# A Nanobody Against the Archaeal mRNA Interferase RelE/StbE

The starting design is a nanobody, a single antibody domain that grips its target mainly through three loops, CDR1, CDR2 and CDR3. Its target is the mRNA interferase RelE/StbE from Archaea, a member of a family of toxins that cut messenger RNA. Everything said here about structure or outcome was computed, not measured at the bench. Both chains are numbered sequentially from their first residue, not by an antibody scheme.

Target sequence: MSYSLFISSECKKEIKKLTRKNVQLENILEKKIKDILENPTRFKPLRNELAGHYRVHIMTSFVLIFTVDLEERTVSLVHFSHHDDAYKR

Starting binder sequence: QVQLVESGGGLVQAGDSLRLSCAASGLTFDDYGTGWFRQAPGREREFVASILTEDSIIYGTDSVKGRFAISRDNAKNTMYLQMNSLKPEDTAVYYCAAGDPGRYRRRKIYWGQGTQVTVSS

Here is the predicted structure of the unmutated complex.
């Protein structure tokens, strides 16, 4: 049984903006999201202010940040950006 | 004041098609994470499909990929689930949901009341 997916409004706008002219990025992101839904906790957890969040790199240049609720079996995508911008604020 | 209302369910035969609708008020689907879910009796709720971008869909299992299609009509603020080649295993109450989990904010997930789909052999 796979995890349920929710995407924050901020993350949805970020994905739409960054993939608009980049079909390869969109396809790779889609495949990675499927991998996350199958086993979300195998990815690297973040610490400090982002404790409880996970990250994955996309095409070396982008970072996807998500949370996992193990009891509700839910993955929430919360941030997608170029890696230089991912940890700002 | 947010409301999601599903419709379009019913009793059909295996191999039939159905289109479910989810009409929203109090939010705009384009601004929220949205998806379709289903729950069969005695089972946990299962993720069916969600729109990632206007051109990209994430499916919950391979068994629905190629048979189900999600779409959206922004003018009507309505999301659809087209279900083709239905099987008895697709029998469930189908729910739409919209959420804004936010990076640093408490998540708020809105659920519809559900529409029953029953597929007989």
């Amino acid at each position: 049984m796979s995890y349920s997916l929710f995407i924050s409004s901020e993350c949805k706008k970020e994905i739409k903006k960054l993939t608009r002219k980049n079909v390869q990025l969109e396809n790779i992101l889609e495949k990675k999201i499927k991998d996350i839904l199958e086993n979300p906790t195998r990815f690297k957890p973040l610490r400090n202010e982002l404790a409880g969040h996970y990250r994955v790199h996309i095409m070396t240049s982008f970072v996807l940040i998500f949370t996992v609720d193990l009891e509700e079996r839910t993955v929430s995508l919360v941030h997608f950006s170029h890696h230089d911008d991912a940890y700002k604020r | 004041q947010v409301q999601l209302v599903e419709s379009g369910g019913g009793l059909v035969q295996a191999g039939d098609s159905l289109r479910l609708s989810c009409a929203a008020s109090g939010l705009t689907f384009d601004d929220y994470g949205t998806g379709w879910f289903r729950q069969a009796p005695g089972r946990e709720r299962e993720f069916v499909a969600s729109i990632l971008t206007e051109d990209s869909i994430i499916y919950g299992t391979d068994s629905v990929k190629g048979r189900f299609a999600i779409s959206r009509d922004n003018a009507k603020n309505t999301m659809y689930l087209q279900m083709n080649s239905l099987k008895p295993e697709d029998t469930a109450v189908y729910y739409c949901a919209a959420g804004d989990p936010g990076r640093y904010r408490r998540r708020k997930i809105y659920w519809g009341q559900g529409t029953q789909v029953t597929v007989s052999s």

In the starting model, the nanobody sat across a target helix carrying Ile15, Glu26, Glu30 and Ile33 and a neighboring strand running from Ser4 to Ile7. CDR2 faced the helical side: binder Leu52 and Ile58 lay against its oily residues, while Thr53 and Ser56 hydrogen-bonded to Glu26 and Glu30. CDR1 sat near target Lys12 and Lys16, with Asp30 forming a salt bridge to Lys16. CDR3 covered the strands, where Pro101 touched Ile7, Ser8 and Ser76, and Arg107 paired with Asp69. Framework residues Phe37 and Phe47 added contacts around Ser4, Leu5 and Phe6.

In what follows, each variant is compared with the parent, meaning the best design so far.

1. The first variant combined D55K/I57T in CDR2 with P101E in CDR3. In the parent, Asp55 only grazed target Glu26 and Ile57 only grazed Glu30, while Pro101 lay against Ile7, Ser8 and Ser76. The variant came out ahead in the prediction and became the new parent. Lys55 and Thr57 still made only light contact. Glu101 hydrogen-bonded to Ser76 through its side chain and to Ser8 through its backbone, and it also touched Val78. Removing an acid from beside Glu26 may have helped, but the three changes came together and cannot be credited separately.

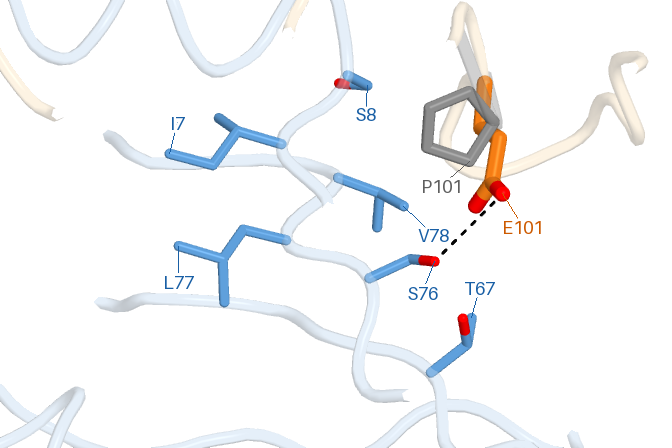
Close-up of P101E, with the old side chain in gray, the new one in orange and target residues including Ile7, Ser8, Ser76 and Val78 in blue. Dashes in these pictures mark polar contacts in a single prediction; the text follows the consensus of the predictions, so the two can differ.

2. The next change was D31E in CDR1, which lengthens an acidic side chain by one carbon. Asp31 had rested against target Lys13. Predicted affinity was essentially unchanged, so the parent stayed in place. Glu31 lightly touched Ser9 and Lys12 instead. The charge was the same before and after, which probably explains why so little changed.

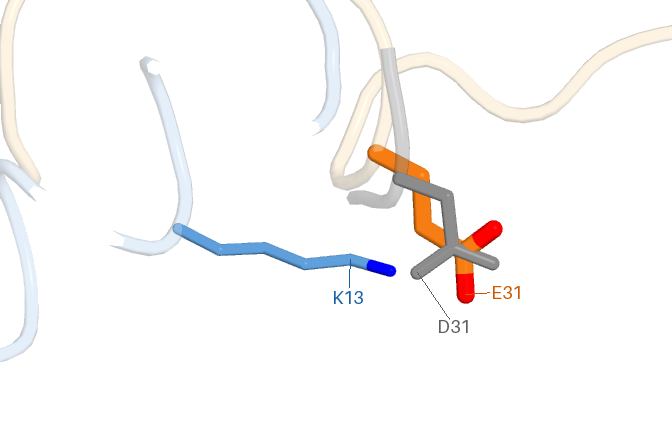
Close-up of D31E beside target Lys13.

3. T53K replaced a small CDR2 residue with a long, positively charged one. In the parent, Thr53 hydrogen-bonded to target Glu26 and packed against it. The variant is expected to be a much weaker binder, and the parent was kept. The model found no dependable placement for the new complex, so no replacement contacts can be read. Lysine might have been expected to suit acidic Glu26. Its far greater size is one possible problem, but the contacts do not settle the matter.

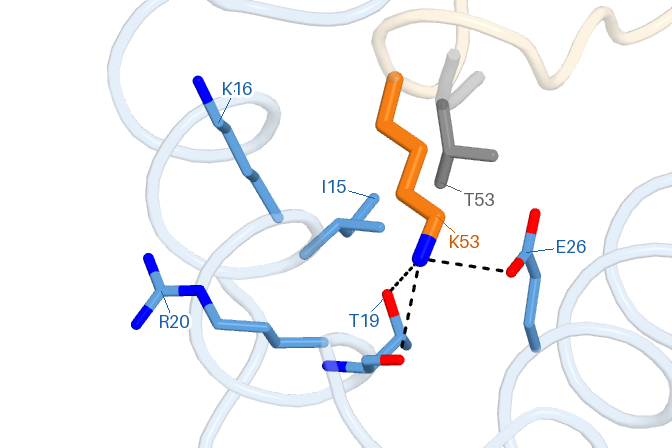
Close-up of T53K with target residues Lys16, Arg20 and Glu26 among those drawn.

4. This variant joined three changes, F29Y/T53V/K55L. Phe29 had hydrogen-bonded to target Lys12 through its backbone, Thr53 had held Glu26, and Lys55 had lightly touched Glu26. Together the changes brought a large predicted loss, and the parent was retained. Again the modelled pose was too uncertain to interpret. Valine and leucine cannot offer Glu26 a side-chain hydrogen bond or a charge, which may have contributed, but the share of each change is unknown.

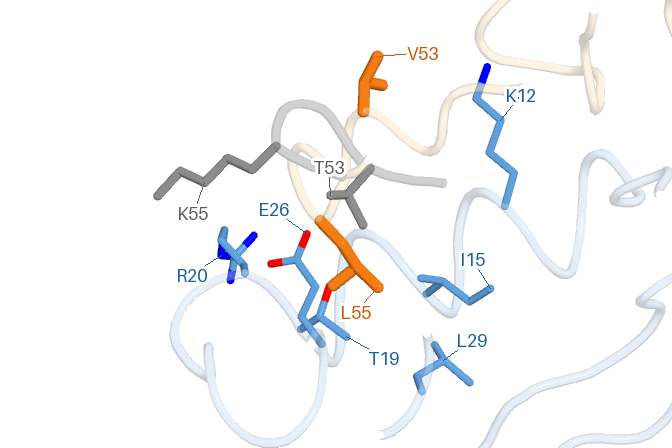
Close-up of T53V and K55L, with the variant laid onto the earlier design's pose near target residues Ile15, Thr19 and Glu26.

5. I58F/E101Q/Y104W altered CDR2 once and CDR3 twice. Ile58 had packed on target Leu5, Glu30 and Ile33; Glu101 had bonded to Ser8 and Ser76; Tyr104 had touched Glu49, Leu50 and Arg89. The combination is predicted to destabilize the complex, so the parent stood. Phe58 kept its predecessor's contacts and added Lys34, but Gln101 and Trp104 had no lasting contact with the target. Neighboring Leu52 also moved off Glu30 and Ile33 and onto Ile7. The larger ring at position 58 may have crowded Leu52, though the CDR3 changes could matter as much.

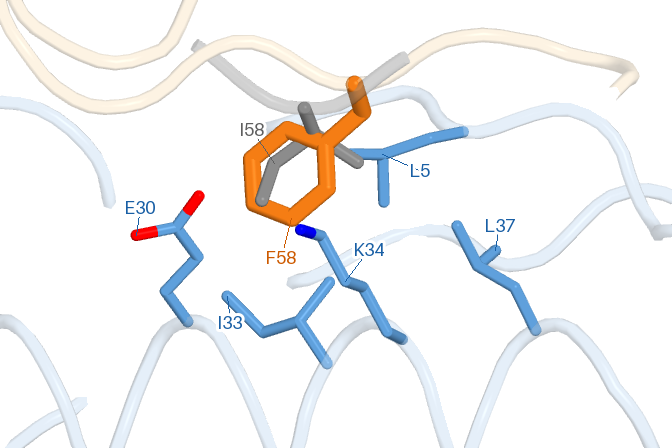
Close-up of I58F with target residues Leu5, Glu30, Ile33 and Lys34 among those drawn.

6. L52H put a polar ring in place of an oily CDR2 side chain. Leu52 had nestled against target Ile15, Glu30 and Ile33. Predicted affinity was far lower, and the parent was not replaced. No trustworthy pose emerged to show where His52 went. The likely reason is polarity, since histidine is a poorer partner than leucine for the two isoleucines.

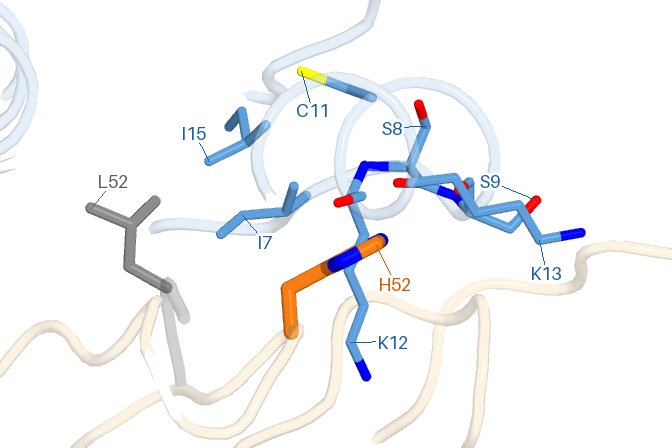
Close-up of L52H, with the variant laid onto the earlier design's pose and target residues including Ile7, Lys12 and Ile15 drawn.

7. I58M was tested alone at the CDR2 position that packed on target Leu5, Glu30 and Ile33. The variant came out behind in the prediction, leaving the parent unchanged. Met58 nevertheless retained all three contacts and gained Lys34, while Asp31 picked up a backbone hydrogen bond to Ser9 and Tyr104 left Glu49. The contact list therefore does not explain the loss. Methionine is longer and more flexible than isoleucine, so it may simply fill this spot less well.

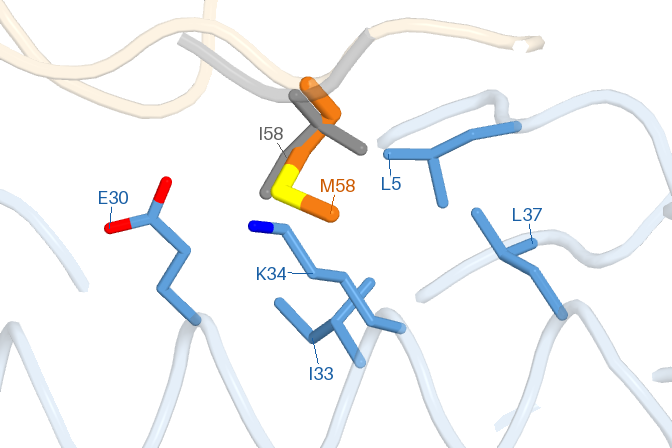
Close-up of I58M with target residues Leu5, Glu30, Ile33 and Lys34 among those drawn.

8. D100R/E101S/R103N changed three CDR3 residues. Asp100 had hydrogen-bonded to target Ser9, and Glu101 had engaged Ser8, Ser76 and Val78. Arg103 had formed a salt bridge with Glu10 and further contacts with His53, His79, Ala86 and Lys88. The variant is expected to be a weaker binder, and the parent was carried on. Arg100 and Asn103 held no stable contact, Ser101 only skimmed Ser8 and Val78, and Tyr104 also came away from Glu49 and Leu50. Losing the charged partner of Glu10 is a plausible cost, but the changes cannot be separated.

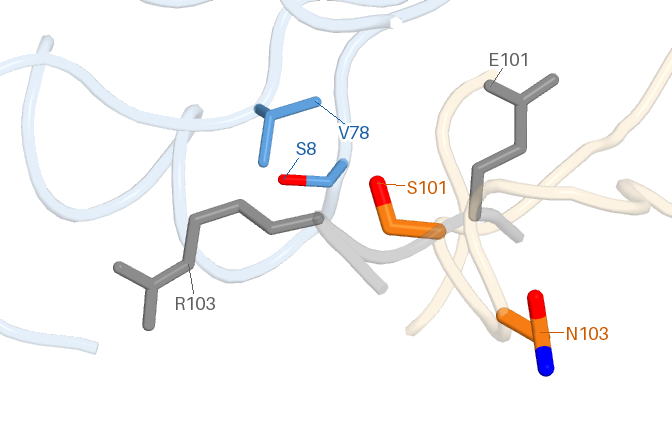
Close-up of E101S and R103N, with the old binder laid onto the new pose and target Ser8 and Val78 drawn.

9. D30P removed an acidic CDR1 side chain that lay lightly against target Lys12 and Lys16. The prediction was a loss, so the parent held its place. Pro30 made no steady contact. Glu54 took up a salt bridge with Lys16, but the backbone hydrogen bonds from Phe29 to Lys12, Gly60 to Ser2 and Glu101 to Ser8 disappeared. An uncharged residue gives up the attraction to the two lysines, which probably accounts for part of the result.

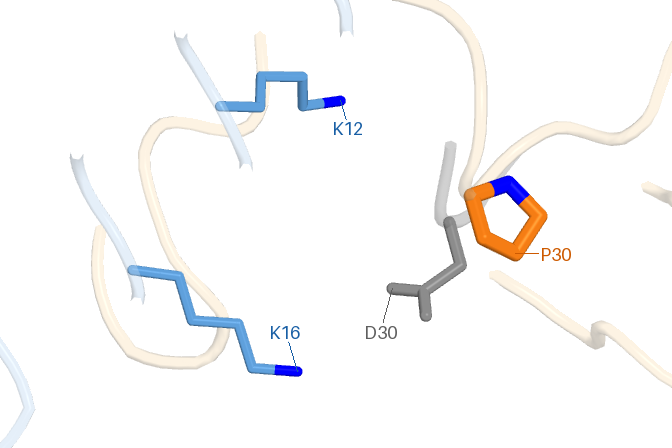
Close-up of D30P beside target Lys12 and Lys16.

10. G99Y gave a side chain to a CDR3 position that had none. Gly99 had only lightly touched target Ile7, Ser8 and Ser9. The variant is predicted to stabilize the complex, and it became the new parent. Tyr99 packed on Phe6, and Glu101 now rested on Ser8. In exchange, Gly33 lost its backbone pairing with Ile7, Ala97 left Phe6, and Glu101 lost its backbone bond to Ser8. The new aromatic contact with Phe6 probably outweighed these losses.

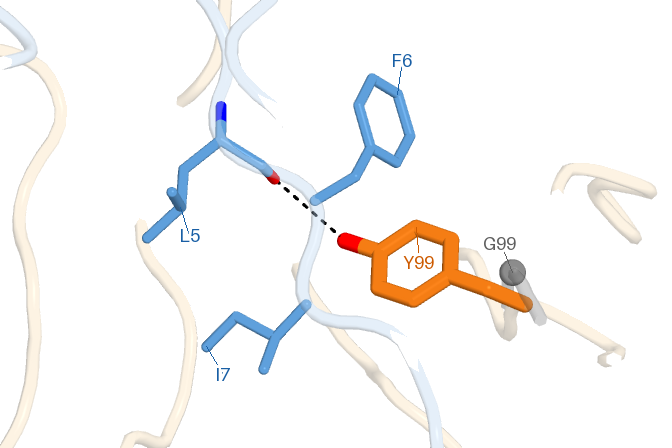
Close-up of G99Y with target residues Leu5, Phe6 and Ile7.

11. D31Y/I58R/R107E touched all three loops. In the parent, Asp31 skimmed target Ser9, Ile58 packed on Leu5, Glu30 and Ile33, and Arg107 hydrogen-bonded to Ser76. The outcome was a large predicted loss, and the parent remained. The model gave no reliable view of the new contacts. A charged arginine facing Leu5 and Ile33 is a likely contributor, although the other two changes may share the blame.

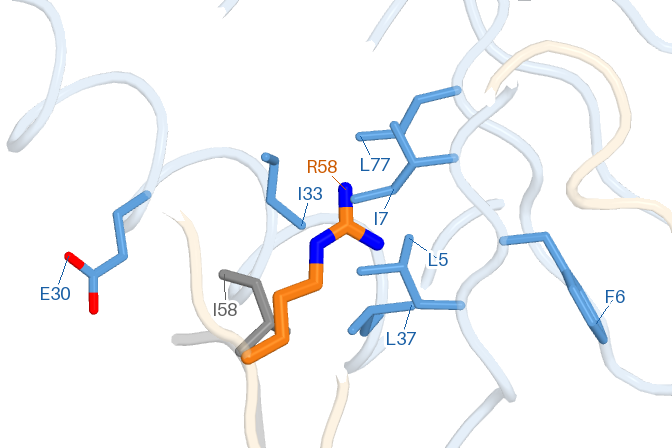
Close-up of I58R, with the variant laid onto the earlier design's pose and target residues including Leu5, Glu30 and Ile33 drawn.

12. D30K/I58R/E101A reversed a charge in CDR1, placed arginine in CDR2 and trimmed CDR3. Asp30 had formed a salt bridge with target Lys16, Ile58 had packed on Leu5, Glu30 and Ile33, and Glu101 had rested on Ser8. This variant is expected to be a far weaker binder; the parent was kept. With no dependable pose, the new contacts are unknown. Lys30 would bring like charge toward Lys16, a plausible problem, but this combination does not isolate it.

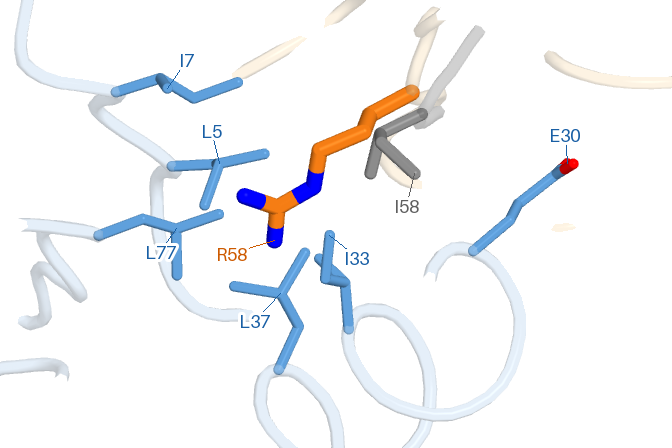
Close-up of I58R, with the variant laid onto the earlier design's pose and target residues including Leu5, Ile7, Glu30 and Ile33 drawn.

13. R107T shortened a CDR3 side chain and removed its charge. Arg107 had hydrogen-bonded to target Ser76. Predicted affinity was lower, so the parent was not displaced. Thr107 merely grazed Ser76, and a new contact between Phe37 and Ser4 did not make up the difference. The simplest inference is that threonine is too short to replace arginine's hold here.

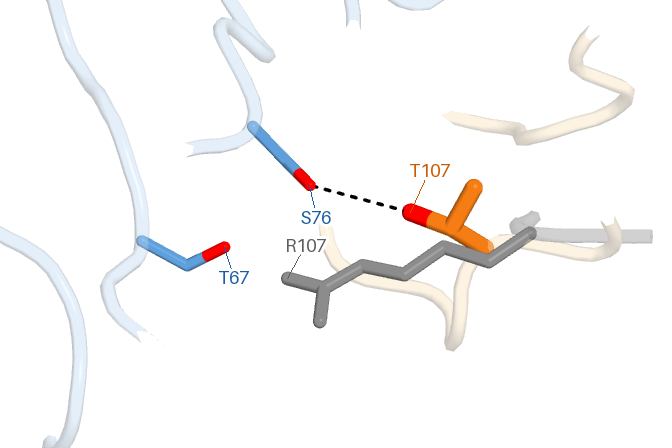
Close-up of R107T with target residues Thr67 and Ser76.

14. E101F exchanged an acidic CDR3 side chain for an aromatic one. Glu101 had rested on target Ser8. The variant showed a predicted gain and became the new parent. Phe101 packed on Phe6, Ile7, Ser8, Ser76 and Leu77. A large, oily ring probably suits this surface because Phe6, Ile7 and Leu77 are themselves oily.

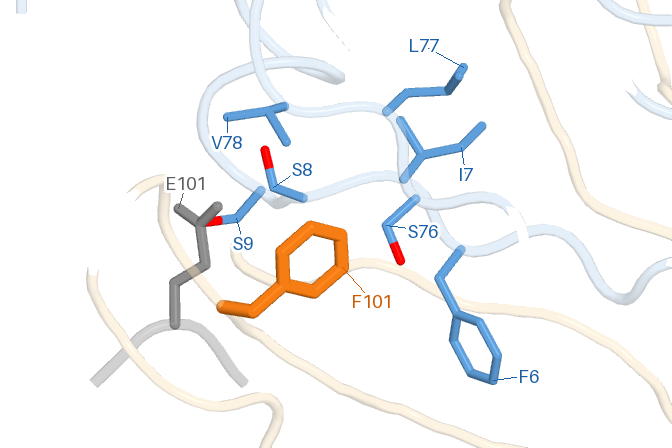
Close-up of E101F with target residues including Phe6, Ile7, Ser8, Ser76 and Leu77.

15. K55S/Y99H/G102N joined one CDR2 change to two in CDR3. Lys55 had lightly touched target Glu26. Tyr99 had packed on Phe6 and Ile7 and hydrogen-bonded to the backbone of Ile7, and Gly102 had skimmed Val78. The prediction showed no real difference, and the parent stayed. Ser55 gained a hydrogen bond to Glu26, but His99 kept only Phe6, Asn102 touched its surroundings lightly, and Asp100 lost its bonds to Ser9. Gains and losses may have cancelled, so the result does not show that any one change is neutral.

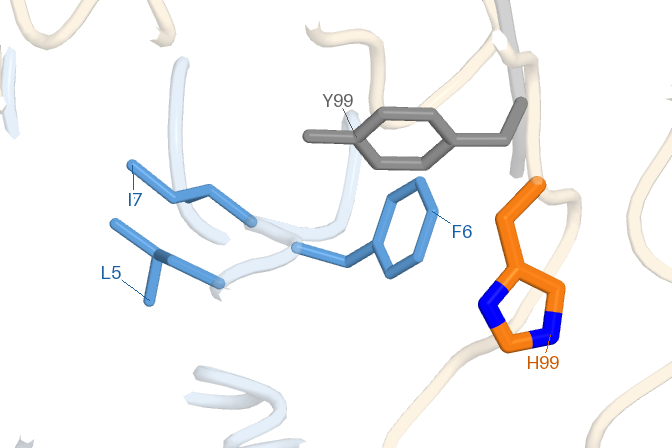
Close-up of Y99H with target residues Leu5, Phe6 and Ile7.

16. Y32W swapped one aromatic CDR1 residue for a larger one. Tyr32 had hydrogen-bonded to target Lys12 through its backbone. The variant was predicted to bind about as well as the parent, which was therefore retained. Trp32 made the same backbone bond. Because that bond does not involve the side chain, the exchange probably had little to disturb.

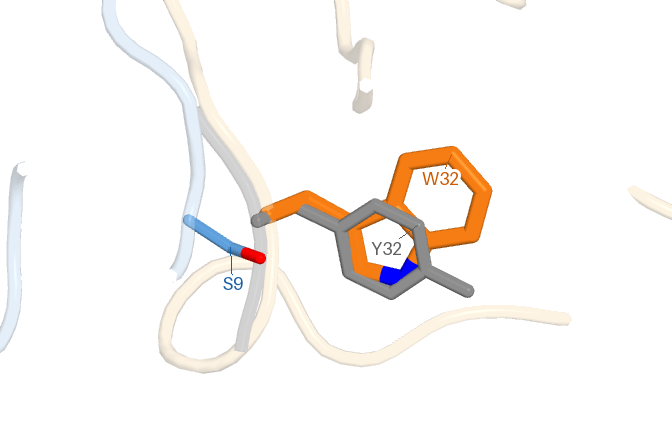
Close-up of Y32W near target Ser9.

17. G33P placed a proline in CDR1 where glycine had lightly touched target Ile7 and Lys12. It is predicted to destabilize the complex severely, and the parent went forward unchanged. The new pose could not be modelled with confidence. Glycine has no side chain, so proline's bulky ring may not fit so close to the target.

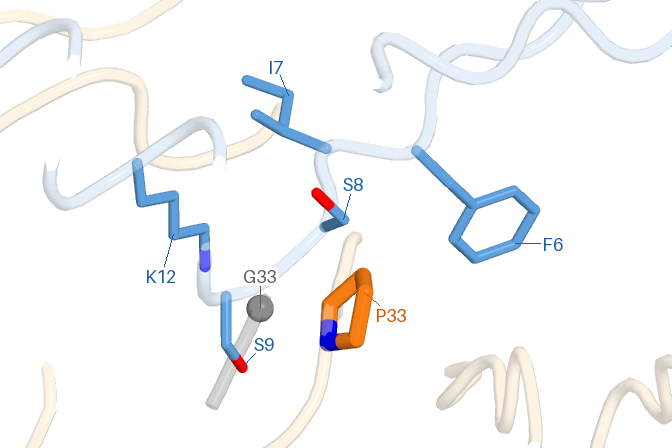
Close-up of G33P with target residues including Ile7, Ser8 and Lys12.

18. Y59F removed a single hydroxyl group from a CDR2 residue that had no lasting contact with the target. Even so, the variant fell behind in the prediction, and the parent was kept. Phe59 also stayed clear of the target. Elsewhere, Gly60 gained a backbone bond to Ser2, while Tyr99 lost its bond to Ile7 and Phe101 its contact with Leu77. How the missing hydroxyl would lead to those shifts is not clear from the contacts.

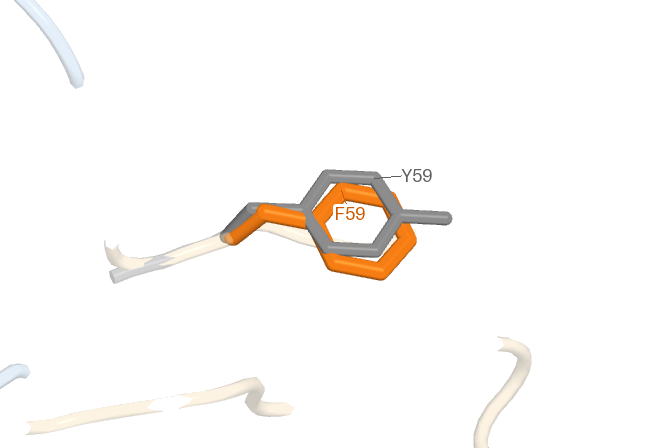
Close-up of Y59F, with no target residue close enough to be drawn.

19. Y104P replaced a CDR3 aromatic that, in this parent, had no steady target contact. The variant is expected to be a weaker binder than the parent, which kept its position. Pro104 made no stable contact either. Glu54 gained a salt bridge with Lys16, but Tyr99 lost its bond to Ile7, Asp100 one of its bonds to Ser9, and Phe101 its packing on Leu77. Losing the large aromatic may have unsettled the nearby loop, though the contacts cannot prove it.

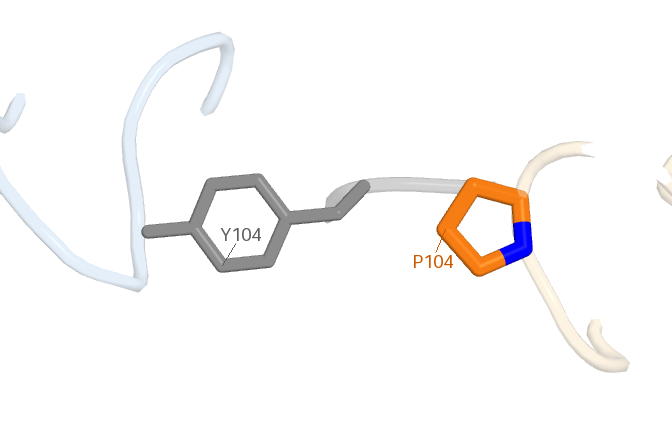
Close-up of Y104P, with the old binder laid onto the new pose and no target residue close enough to be drawn.

The best design overall was the E101F variant. It differs from the starting nanobody by Lys55, Thr57, Tyr99 and Phe101, and its predicted affinity is far higher than the starting design's.

Final binder sequence: QVQLVESGGGLVQAGDSLRLSCAASGLTFDDYGTGWFRQAPGREREFVASILTEKSTIYGTDSVKGRFAISRDNAKNTMYLQMNSLKPEDTAVYYCAAYDFGRYRRRKIYWGQGTQVTVSS

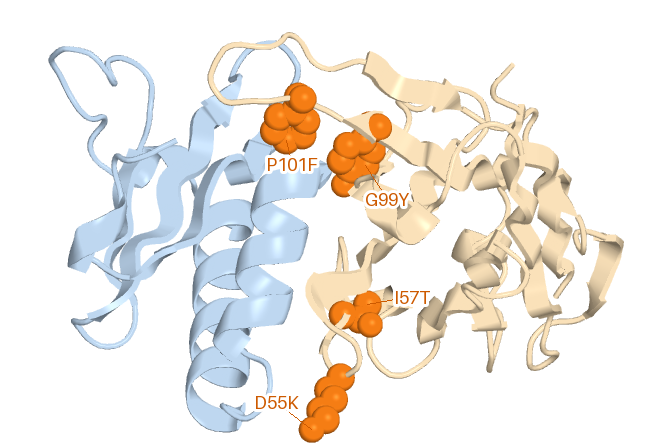
The whole final complex, with the target in pale blue, the binder in pale orange and the side chains that differ from the start as orange spheres.

What does this target want from a binder? On the helical side, the predictions favor oily, well-fitted side chains at binder positions 52 and 58. Leu52 meets Ile15 and Ile33, and histidine there was predicted to be very costly. Ile58 meets Leu5 and Ile33; methionine alone did worse, and the combinations containing phenylalanine or arginine also lost ground. Beside them, position 53 favors a small residue that can hydrogen-bond to Glu26. Lysine alone failed badly in the prediction, so opposite charge is not enough. Position 55 seems more tolerant, since lysine and serine both appeared in designs that held up, though never as isolated changes.

Over the strand, CDR3 is predicted to do best with aromatic side chains. Tyr99 reaches Phe6 and Ile7, and Phe101 covers the oily patch from Phe6 to Leu77. Histidine at 99 was tolerated only as part of a mixed variant. Arg107 is worth keeping, as threonine was predicted to be weaker; in the final model it pairs with Glu72.

Near Lys12 and Lys16, an acidic residue at position 30 is favored over proline, and lysine there remains suspect because it was tested only in combination. Position 31 accepts either acid, and position 32 accepts tyrosine or tryptophan. Gly33 should stay free of proline's bulk. Finally, Tyr59 and Tyr104 deserve caution even without steady target contacts, because replacing either one alone was predicted to weaken the complex.